Target, a bacterial phosphoesterase: MKSIGVLSDTHGYLDERIFDHFANCDEIWHAGDIGSVEIIGQLQAFKPTRIVYGNIDTPQVRALTHENLHFEVEGFRVWITHIGGAPPRYNPQVMPVLKSNTPDIFVCGHSHILRVIRDKALNNMLYINPGAAGREGFHKFRTLLRFNLHEGLISQMEAIELGKRGVVYND

Starting design, an 85-residue minibinder: QEVIEIIKASGGEIFEVIDKILERRGLSPDYELLVLPLRENEYLVIVKTSGQFYELILRREGDYYYLLSFRRVEESESRFSRYKR

A model of the two together, with the target as the first chain:
Amino acid sequence: MKSIGVLSDTHGYLDERIFDHFANCDEIWHAGDIGSVEIIGQLQAFKPTRIVYGNIDTPQVRALTHENLHFEVEGFRVWITHIGGAPPRYNPQVMPVLKSNTPDIFVCGHSHILRVIRDKALNNMLYINPGAAGREGFHKFRTLLRFNLHEGLISQMEAIELGKRGVVYND
Amino acid sequence: QEVIEIIKASGGEIFEVIDKILERRGLSPDYELLVLPLRENEYLVIVKTSGQFYELILRREGDYYYLLSFRRVEESESRFSRYKR
């Protein structure tokens, strides 16, 4: 069993409560628009990480990350990339690959819209966008996702609301 | 409190649970899902299918889910509205 924490679109702001929400996760996936090298370091010091860059990321951030990640975990084939679109209209650069080599889990960010969809047309592929965890954009709330992967099963799929986009929590 | 339905899901697999609940009600198997923790082992589940929005409350005990609430809601009342524009 592997517990996964998923976030995206931090845009240079990493809410410290993320570490509490992901404390029992085995690894962290970041779907791009990280916004700083410091965030990469904070995540890597916390847990094993899989990080792609997004369209706002500097050359320094891009050099430490990847445009695309393809990997296997707990019997799942996973693809993480920042600009994926959404069903039924995936990014034209992504759609041919989704059709020819469909992953079990496809993770993207960019839209800042929290979505969890079983795409029946793509062999029940799980489409995930964790929404935005950062303070920049048009989203109303900052969000995370977490779930467990175990031998081809997905359990404990949970959306976590961090708070309103512009609100800083002082504890 | 009152249990509307009991669903067994292998390994507590949430998509199997939602599939069964929707099937038993004749609702479309093509859906979007949000699962929000309410309290220990209890979840607020929002399902969007065929342009309709449903709010469920599920309690998990091992491989069993207990459906405690099932109601149709308007889009503006659903938690989906918080995460869209």
């Amino acid at each position: 069993m592997k517990s996964i924490g998923v976030l995206s679109d931090t845009h240079g702001y990493l809410d410290e409560r993320i570490f509490d929400h992901f404390a029992n996760c085995d690894e962290i996936w970041h779907a791009g628009d990280i916004g700083s090298v410091e965030i990469i370091g904070q995540l890597q010091a916390f847990k094993p990480t899989r990080i792609v860059y997004g369209n706002i990321d500097t050359p320094q951030v891009r050099a430490l990350t990847h445009e695309n990640l393809h990997f296997e975990v707990e019997g799942f084939r996973v693809w993480i990339t920042h600009i994926g679109g959404a069903p039924p209209r995936y990014n034209p650069q992504v759609m041919p690959v989704l059709k020819s080599n469909t992953p079990d889990i496809f993770v993207c960010g960019h839209s800042h819209i929290l979505r969890v969809i079983r795409d029946k047309a793509l062999n029940n592929m799980l489409y995930i966008n964790p929404g935005a965890a950062g303070r920049e954009g048009f989203h109303k709330f900052r969000t995370l996702l977490r779930f467990n992967l175990h031998e081809g099963l997905i359990s404990q799929m949970e959306a976590i609301e961090l708070g309103k986009r512009g609100v800083v929590y002082n504890d | 409190q009152e249990v509307i339905e009991i669903i067994k899901a292998s390994g507590g697999e949430i998509f199997e649970v939602i599939d069964k609940i929707l099937e038993r009600r004749g609702l479309s198997p093509d859906y979007e899902l949000l699962v929000l923790p309410l309290r220990e082992n209890e979840y607020l589940v929002i399902v969007k299918t065929s342009g309709q929005f449903y709010e469920l409350i599920l309690r998990r005990e091992g491989d069993y889910y207990y459906l405690l609430s099932f109601r149709r809601v308007e889009e503006s009342e659903s938690r989906f509205s918080r995460y869209k524009r």

The site lay along two stretches of the target, mostly strand, running roughly from L114 to K120 and from L153 to E161, with L126, F141 and T143 nearby. It mixed hydrophobic side chains with charged ones such as R115, R118, K120 and E161. The binder's second strand made backbone hydrogen bonds to target V116 and A159, and a binder helix flanked it on each side.

All structures and binding effects described here were computed, and none was measured. Each round was compared with the reference, the best design up to that point.

## Round 1: F15Y

In the binder's first helix, F15 rested against target V116, R118, L126, I154 and M157. Replacing it with tyrosine was predicted to impair binding severely, and the starting design remained the reference.

The variant could not be placed on the target with confidence, so its contacts were unknown. Tyrosine adds only a hydroxyl to the ring, but this largely hydrophobic patch may have offered it neither room nor a hydrogen-bonding partner.

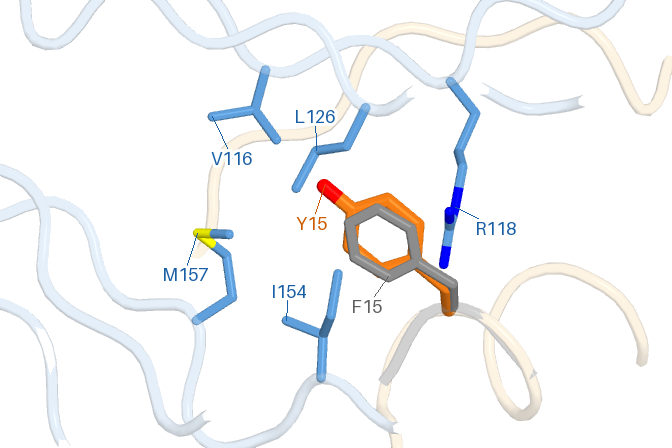
F15Y laid onto the starting design's pose near target V116, R118, L126, I154 and M157, with the old side chain gray, the new one orange and target residues blue. Each close-up shows one of several predicted models, with close polar atoms joined by dashes; the text follows the consensus of the predictions, so the two can differ.

## Round 2: S10R+D30S

Both replacements fell in binder loops, where S10 grazed target L153 and D30 lay against target K120. The modelled interface improved, and the pair entered the reference.

R10 made fuller contact with L153, while S30 only brushed R118 and K120. Arginine's long aliphatic stem may have covered the leucine better than serine could. Removing an aspartate beside a lysine was a less obvious gain, and neither replacement could be credited separately.

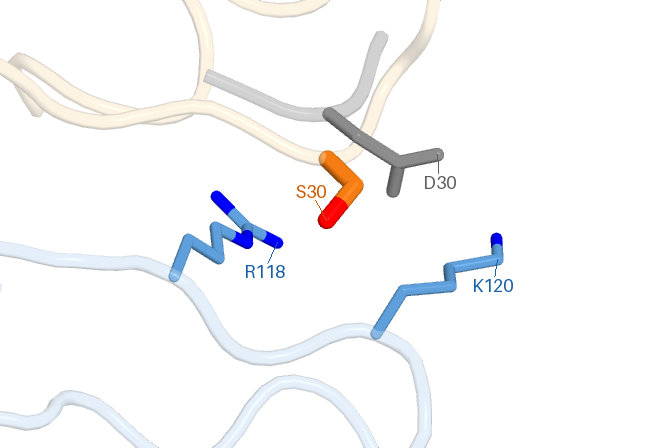
D30S beside target R118 and K120.

## Round 3: L36F

L36, on the binder's second strand, sat against target A159. With phenylalanine there, the predicted effect was positive, and the replacement was kept.

F36 had the same partner, and a broad ring may have covered the small alanine more fully. Elsewhere, binder L34 reached target V116 and binder R79 formed a salt bridge with target E161, although binder Y83 lost touch with target F141. The benefit could therefore have come partly from a small resettling of the interface.

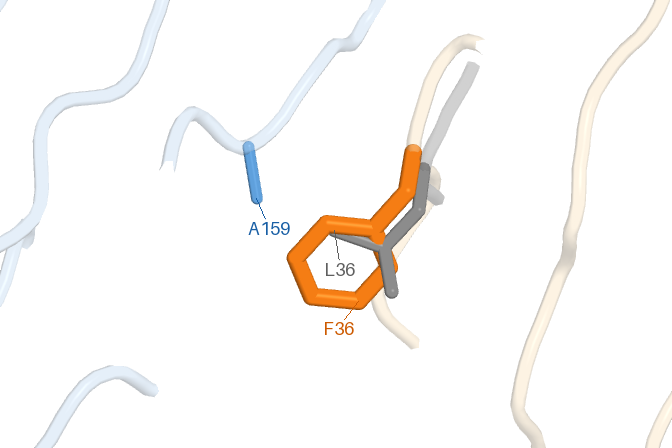
L36F next to target A159.

## Round 4: L33E+L34Y

These neighbors lay in the middle of the binder's second strand. L33 made a backbone hydrogen bond with target V116, and the L34 side chain contacted target L114 and V116. The double variant was far inferior by the score and was dropped.

No reliable pose emerged. A charged glutamate near hydrophobic V116 could have been costly, as could a bulky tyrosine in the leucine's place, but this round did not separate the two.

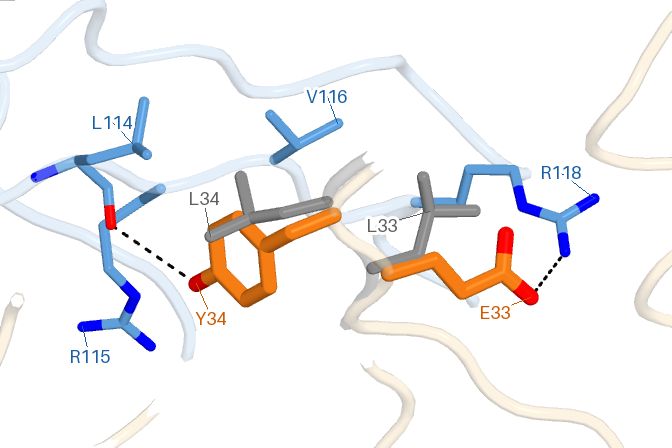
L33E+L34Y with target L114, R115, V116 and R118.

## Round 5: F15V

In the reference, binder F15 contacted target V116, R118, L126 and I154. Shrinking it to valine was predicted to boost binding, and V15 was carried forward.

Of those partners, valine retained only R118. However, binder D19 now met R118, and the binder L33 side chain settled against V116. The ring may have been crowding this spot and holding its neighbors away, which would also fit the result with the still larger tyrosine.

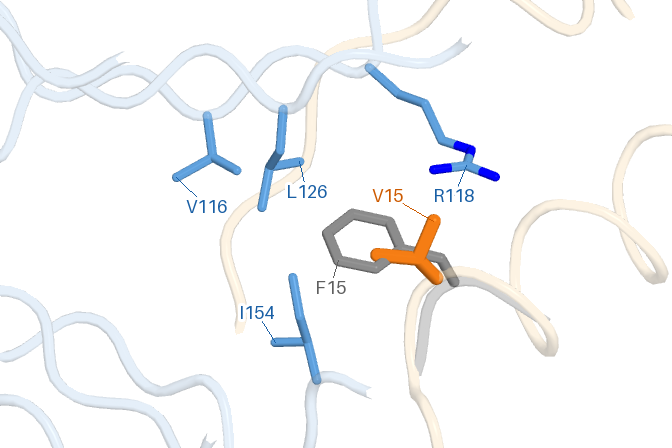
F15V among target V116, R118, L126 and I154.

## Round 6: Y43L+R79H

Y43, on the binder's third strand, hydrogen-bonded to target Q156, and R79, in its second helix, formed a salt bridge with target E161. The modelled interface deteriorated sharply, so neither replacement was adopted.

Neither new residue held a steady contact with the target. Leucine has no hydroxyl to offer Q156, and histidine is shorter than arginine and usually uncharged. Losing these polar links probably mattered, though the share of each was unknown.

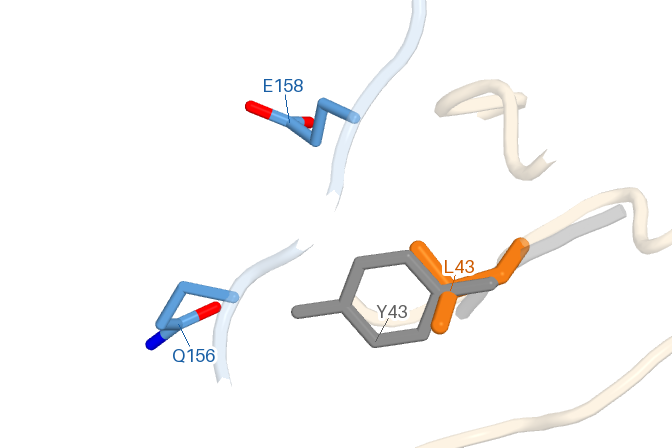
Y43L with target Q156 and E158.

## Round 7: L33F

Binder L33 touched target V116 through both its backbone hydrogen bond and its side chain. The phenylalanine variant was superior by the score and became the reference.

F33 preserved both interactions and extended to target L126 and M157, residues that binder F15 had covered in the starting design. The strand was plausibly a better place than the helix from which to fill this hydrophobic patch. Around target K120, binder E23 gained a salt bridge and Y31 gained a contact as P29 lost one. Binder D19 also lost its packing against target R118.

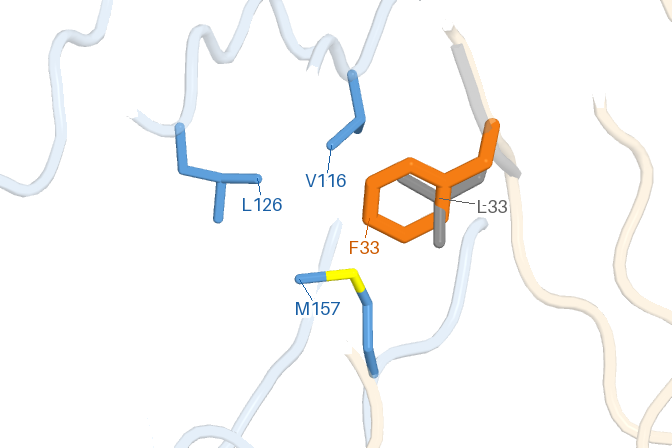
L33F with target V116, L126 and M157.

## Round 8: L34Y

Binder L34 by now lay against target L114, V116 and A159. Tyrosine, this time introduced alone, was predicted to diminish binding, and the leucine stayed.

Y34 hydrogen-bonded to the backbone of L114 and contacted L114 and R115, but gave up V116 and A159. The new bond apparently did not repay the lost hydrophobic fit, in which leucine had bridged both stretches of the site.

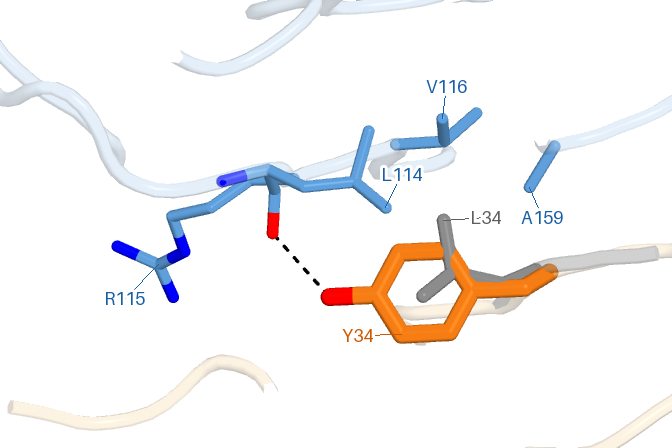
L34Y with target L114, R115, V116 and A159.

## Round 9: Y31E+L34F

Y31, on the binder's second strand, made a backbone hydrogen bond with target R118 and laid its side chain against R118 and K120. Binder L34 still contacted target L114, V116 and A159. The predicted effect of the pair was strongly negative, and the reference stood.

E31 kept the backbone bond but lost the side-chain packing, and it formed no salt bridge with either basic residue. F34 touched L114, R115 and V116 but, like tyrosine, missed A159. Binder R82 gained packing on target E161, while binder residues 13 to 15 lost contacts with target L153 and I154. Either replacement could have driven the decline.

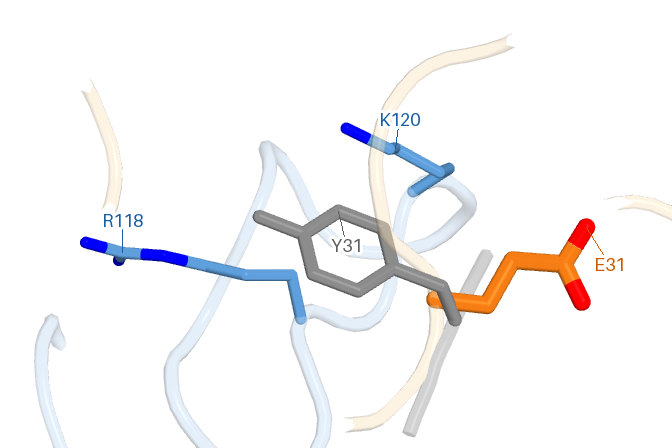
Y31E beside target R118 and K120.

## Round 10: E13D+S50G

Binder E13, in the loop before the first helix, contacted target L153 and I154 and hydrogen-bonded to the I154 backbone. S50, in another binder loop, had no lasting target contact. Predicted binding was essentially unchanged, and the pair was not retained.

D13 kept L153 and the hydrogen bond but no longer packed against I154, and G50 made no steady contact. Binder I14, P29 and S30 gained interactions, whereas V15 left I154 and both D19 and E23 lost salt bridges to target K120. These shifts may have roughly cancelled.

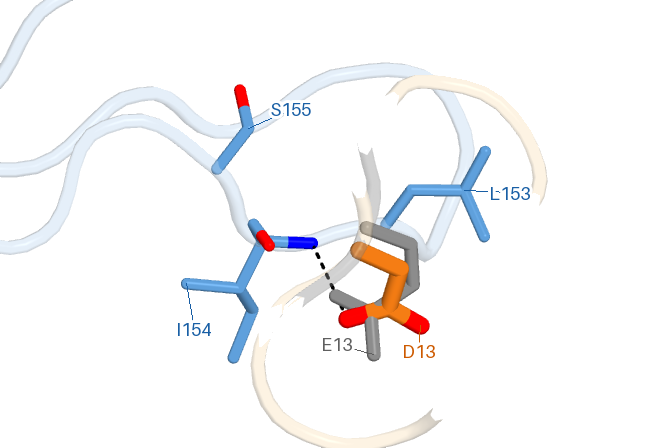
E13D near target L153, I154 and S155.

## Round 11: Y31N

This round changed only binder Y31, which paired with the backbone of target R118 and covered the R118 and K120 side chains. With asparagine, the modelled interface deteriorated, and Y31 was retained.

As with glutamate, the backbone bond survived and the packing disappeared. Binder F36 gained target L114, but residues 13 to 15 again lost contacts with target L153 and I154. A broad ring lying on the long stems of arginine and lysine seemed to steady this end of the interface in a way the smaller polar residues could not.

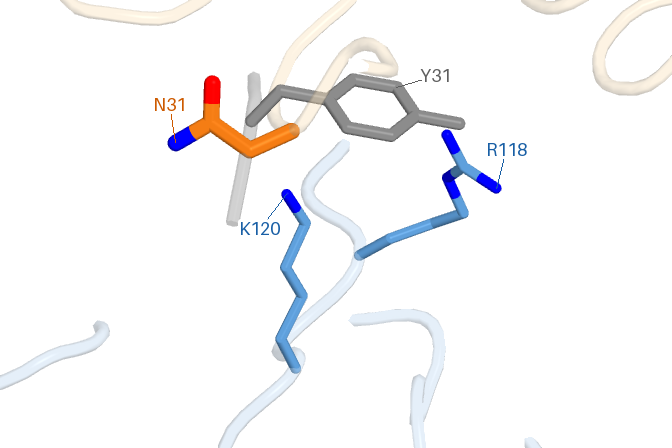
Y31N beside target R118 and K120.

## Round 12: R82K

In the binder's second helix, R82 touched target F141 and formed a salt bridge with target E161. The lysine variant was about level by the score, so the reference did not change.

K82 reproduced both interactions, although binder Y83 lost its packing on E161. A long, positively charged side chain appeared to be sufficient here.

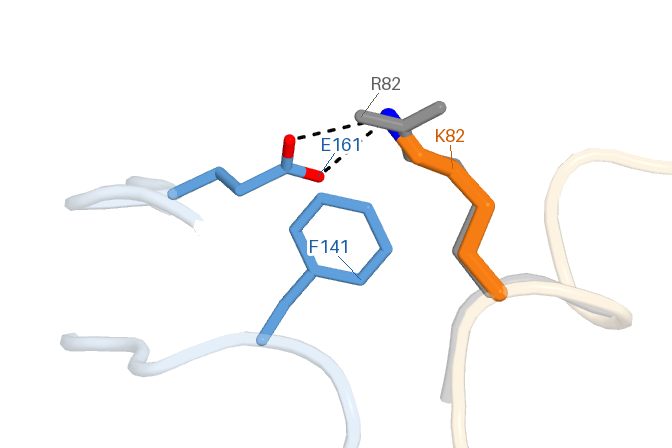
R82K with target F141 and E161.

## Round 13: S28T

S28, in a binder loop, made only glancing contact with target K120. The predicted effect of threonine was neutral, and serine was left in place.

T28 was just as marginal a contact, so its extra methyl group probably had little to act on.

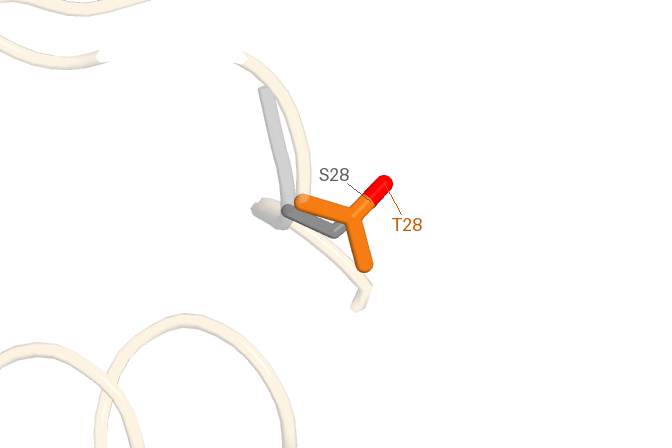
S28T, with no target residue close enough to be drawn.

## Round 14: E13D

Binder E13, which lay against target L153 and I154 and bonded to the I154 backbone, was now shortened on its own. The modelled interface was about as good as before, and E13 remained.

D13 kept all of these interactions. Together with round 10, this suggested that the position tolerated either acidic side chain.

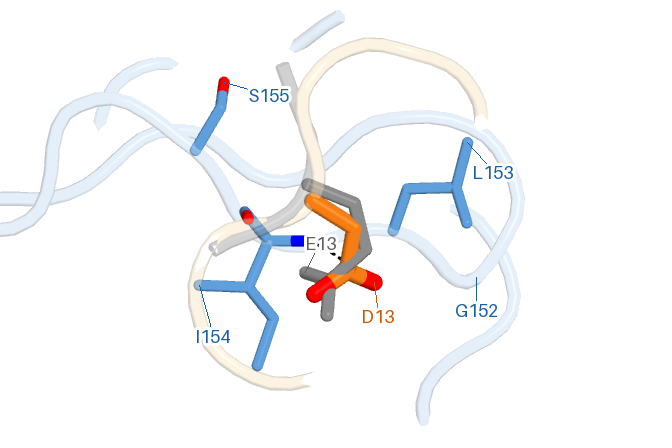
E13D with target G152, L153, I154 and S155.

## Round 15: V15F

Binder V15 contacted target R118 and I154, and this replacement restored the starting residue in a design that now carried F33. It was predicted to impair binding and was discarded.

F15 added target L126, and binder P29, R60 and R82 picked up contacts. However, target K120 lost its salt bridges with binder D19 and E23 and its backbone hydrogen bond with S30. As in round 5, the bulky ring seemed to keep the first helix from seating well, despite touching more of the target itself.

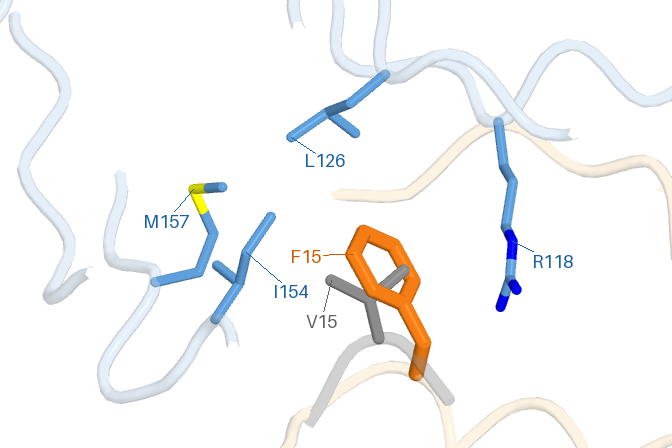
V15F with target R118, L126, I154 and M157.

## The final design and the target's preferences

The best design overall came from round 7 and carried S10R+F15V+D30S+L33F+L36F. It was far superior to the start by the score, and its interface was predicted with confidence.

Final design: QEVIEIIKARGGEIVEVIDKILERRGLSPSYEFLVFPLRENEYLVIVKTSGQFYELILRREGDYYYLLSFRRVEESESRFSRYKR

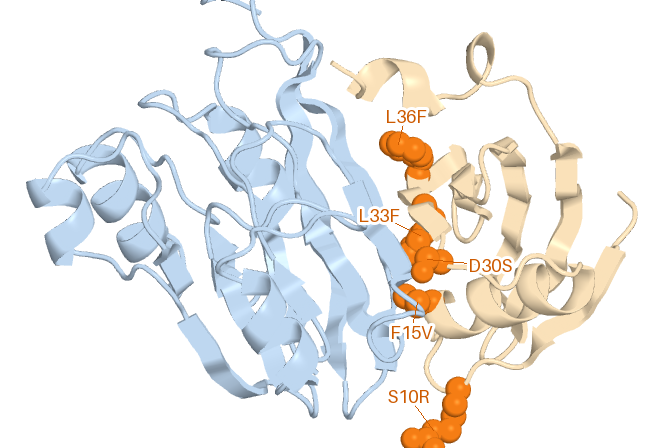
The final complex, with the target pale blue, the binder pale orange and side chains that differ from the start shown as orange spheres.

The predictions favored a binder strand anchored by backbone hydrogen bonds from positions 31, 33 and 35 to target R118, V116 and A159. Along it, they preferred tyrosine at 31 over target R118 and K120, phenylalanine at 33 in the V116, L126 and M157 patch, leucine at 34, and phenylalanine at 36 against A159. In the first helix they favored a small hydrophobic residue at 15, next to the backbone bond between binder I14 and target I154.

Complementary charges surrounded this modelled core. Binder D19 and E23 faced target K120, with D19 also reaching R118. Binder E32 paired with target R115, and binder R79, R82 and Y83 engaged target E161. Aspartate at 13, threonine at 28 and lysine at 82 were tolerated without predicted gain.

The predictions argued against an aromatic ring at 15, tyrosine at 34 and asparagine at 31. Glutamate at 31 or 33, phenylalanine at 34, and the loss of Y43 and R79 also called for caution, though each was seen only in a poorly scoring pair of replacements.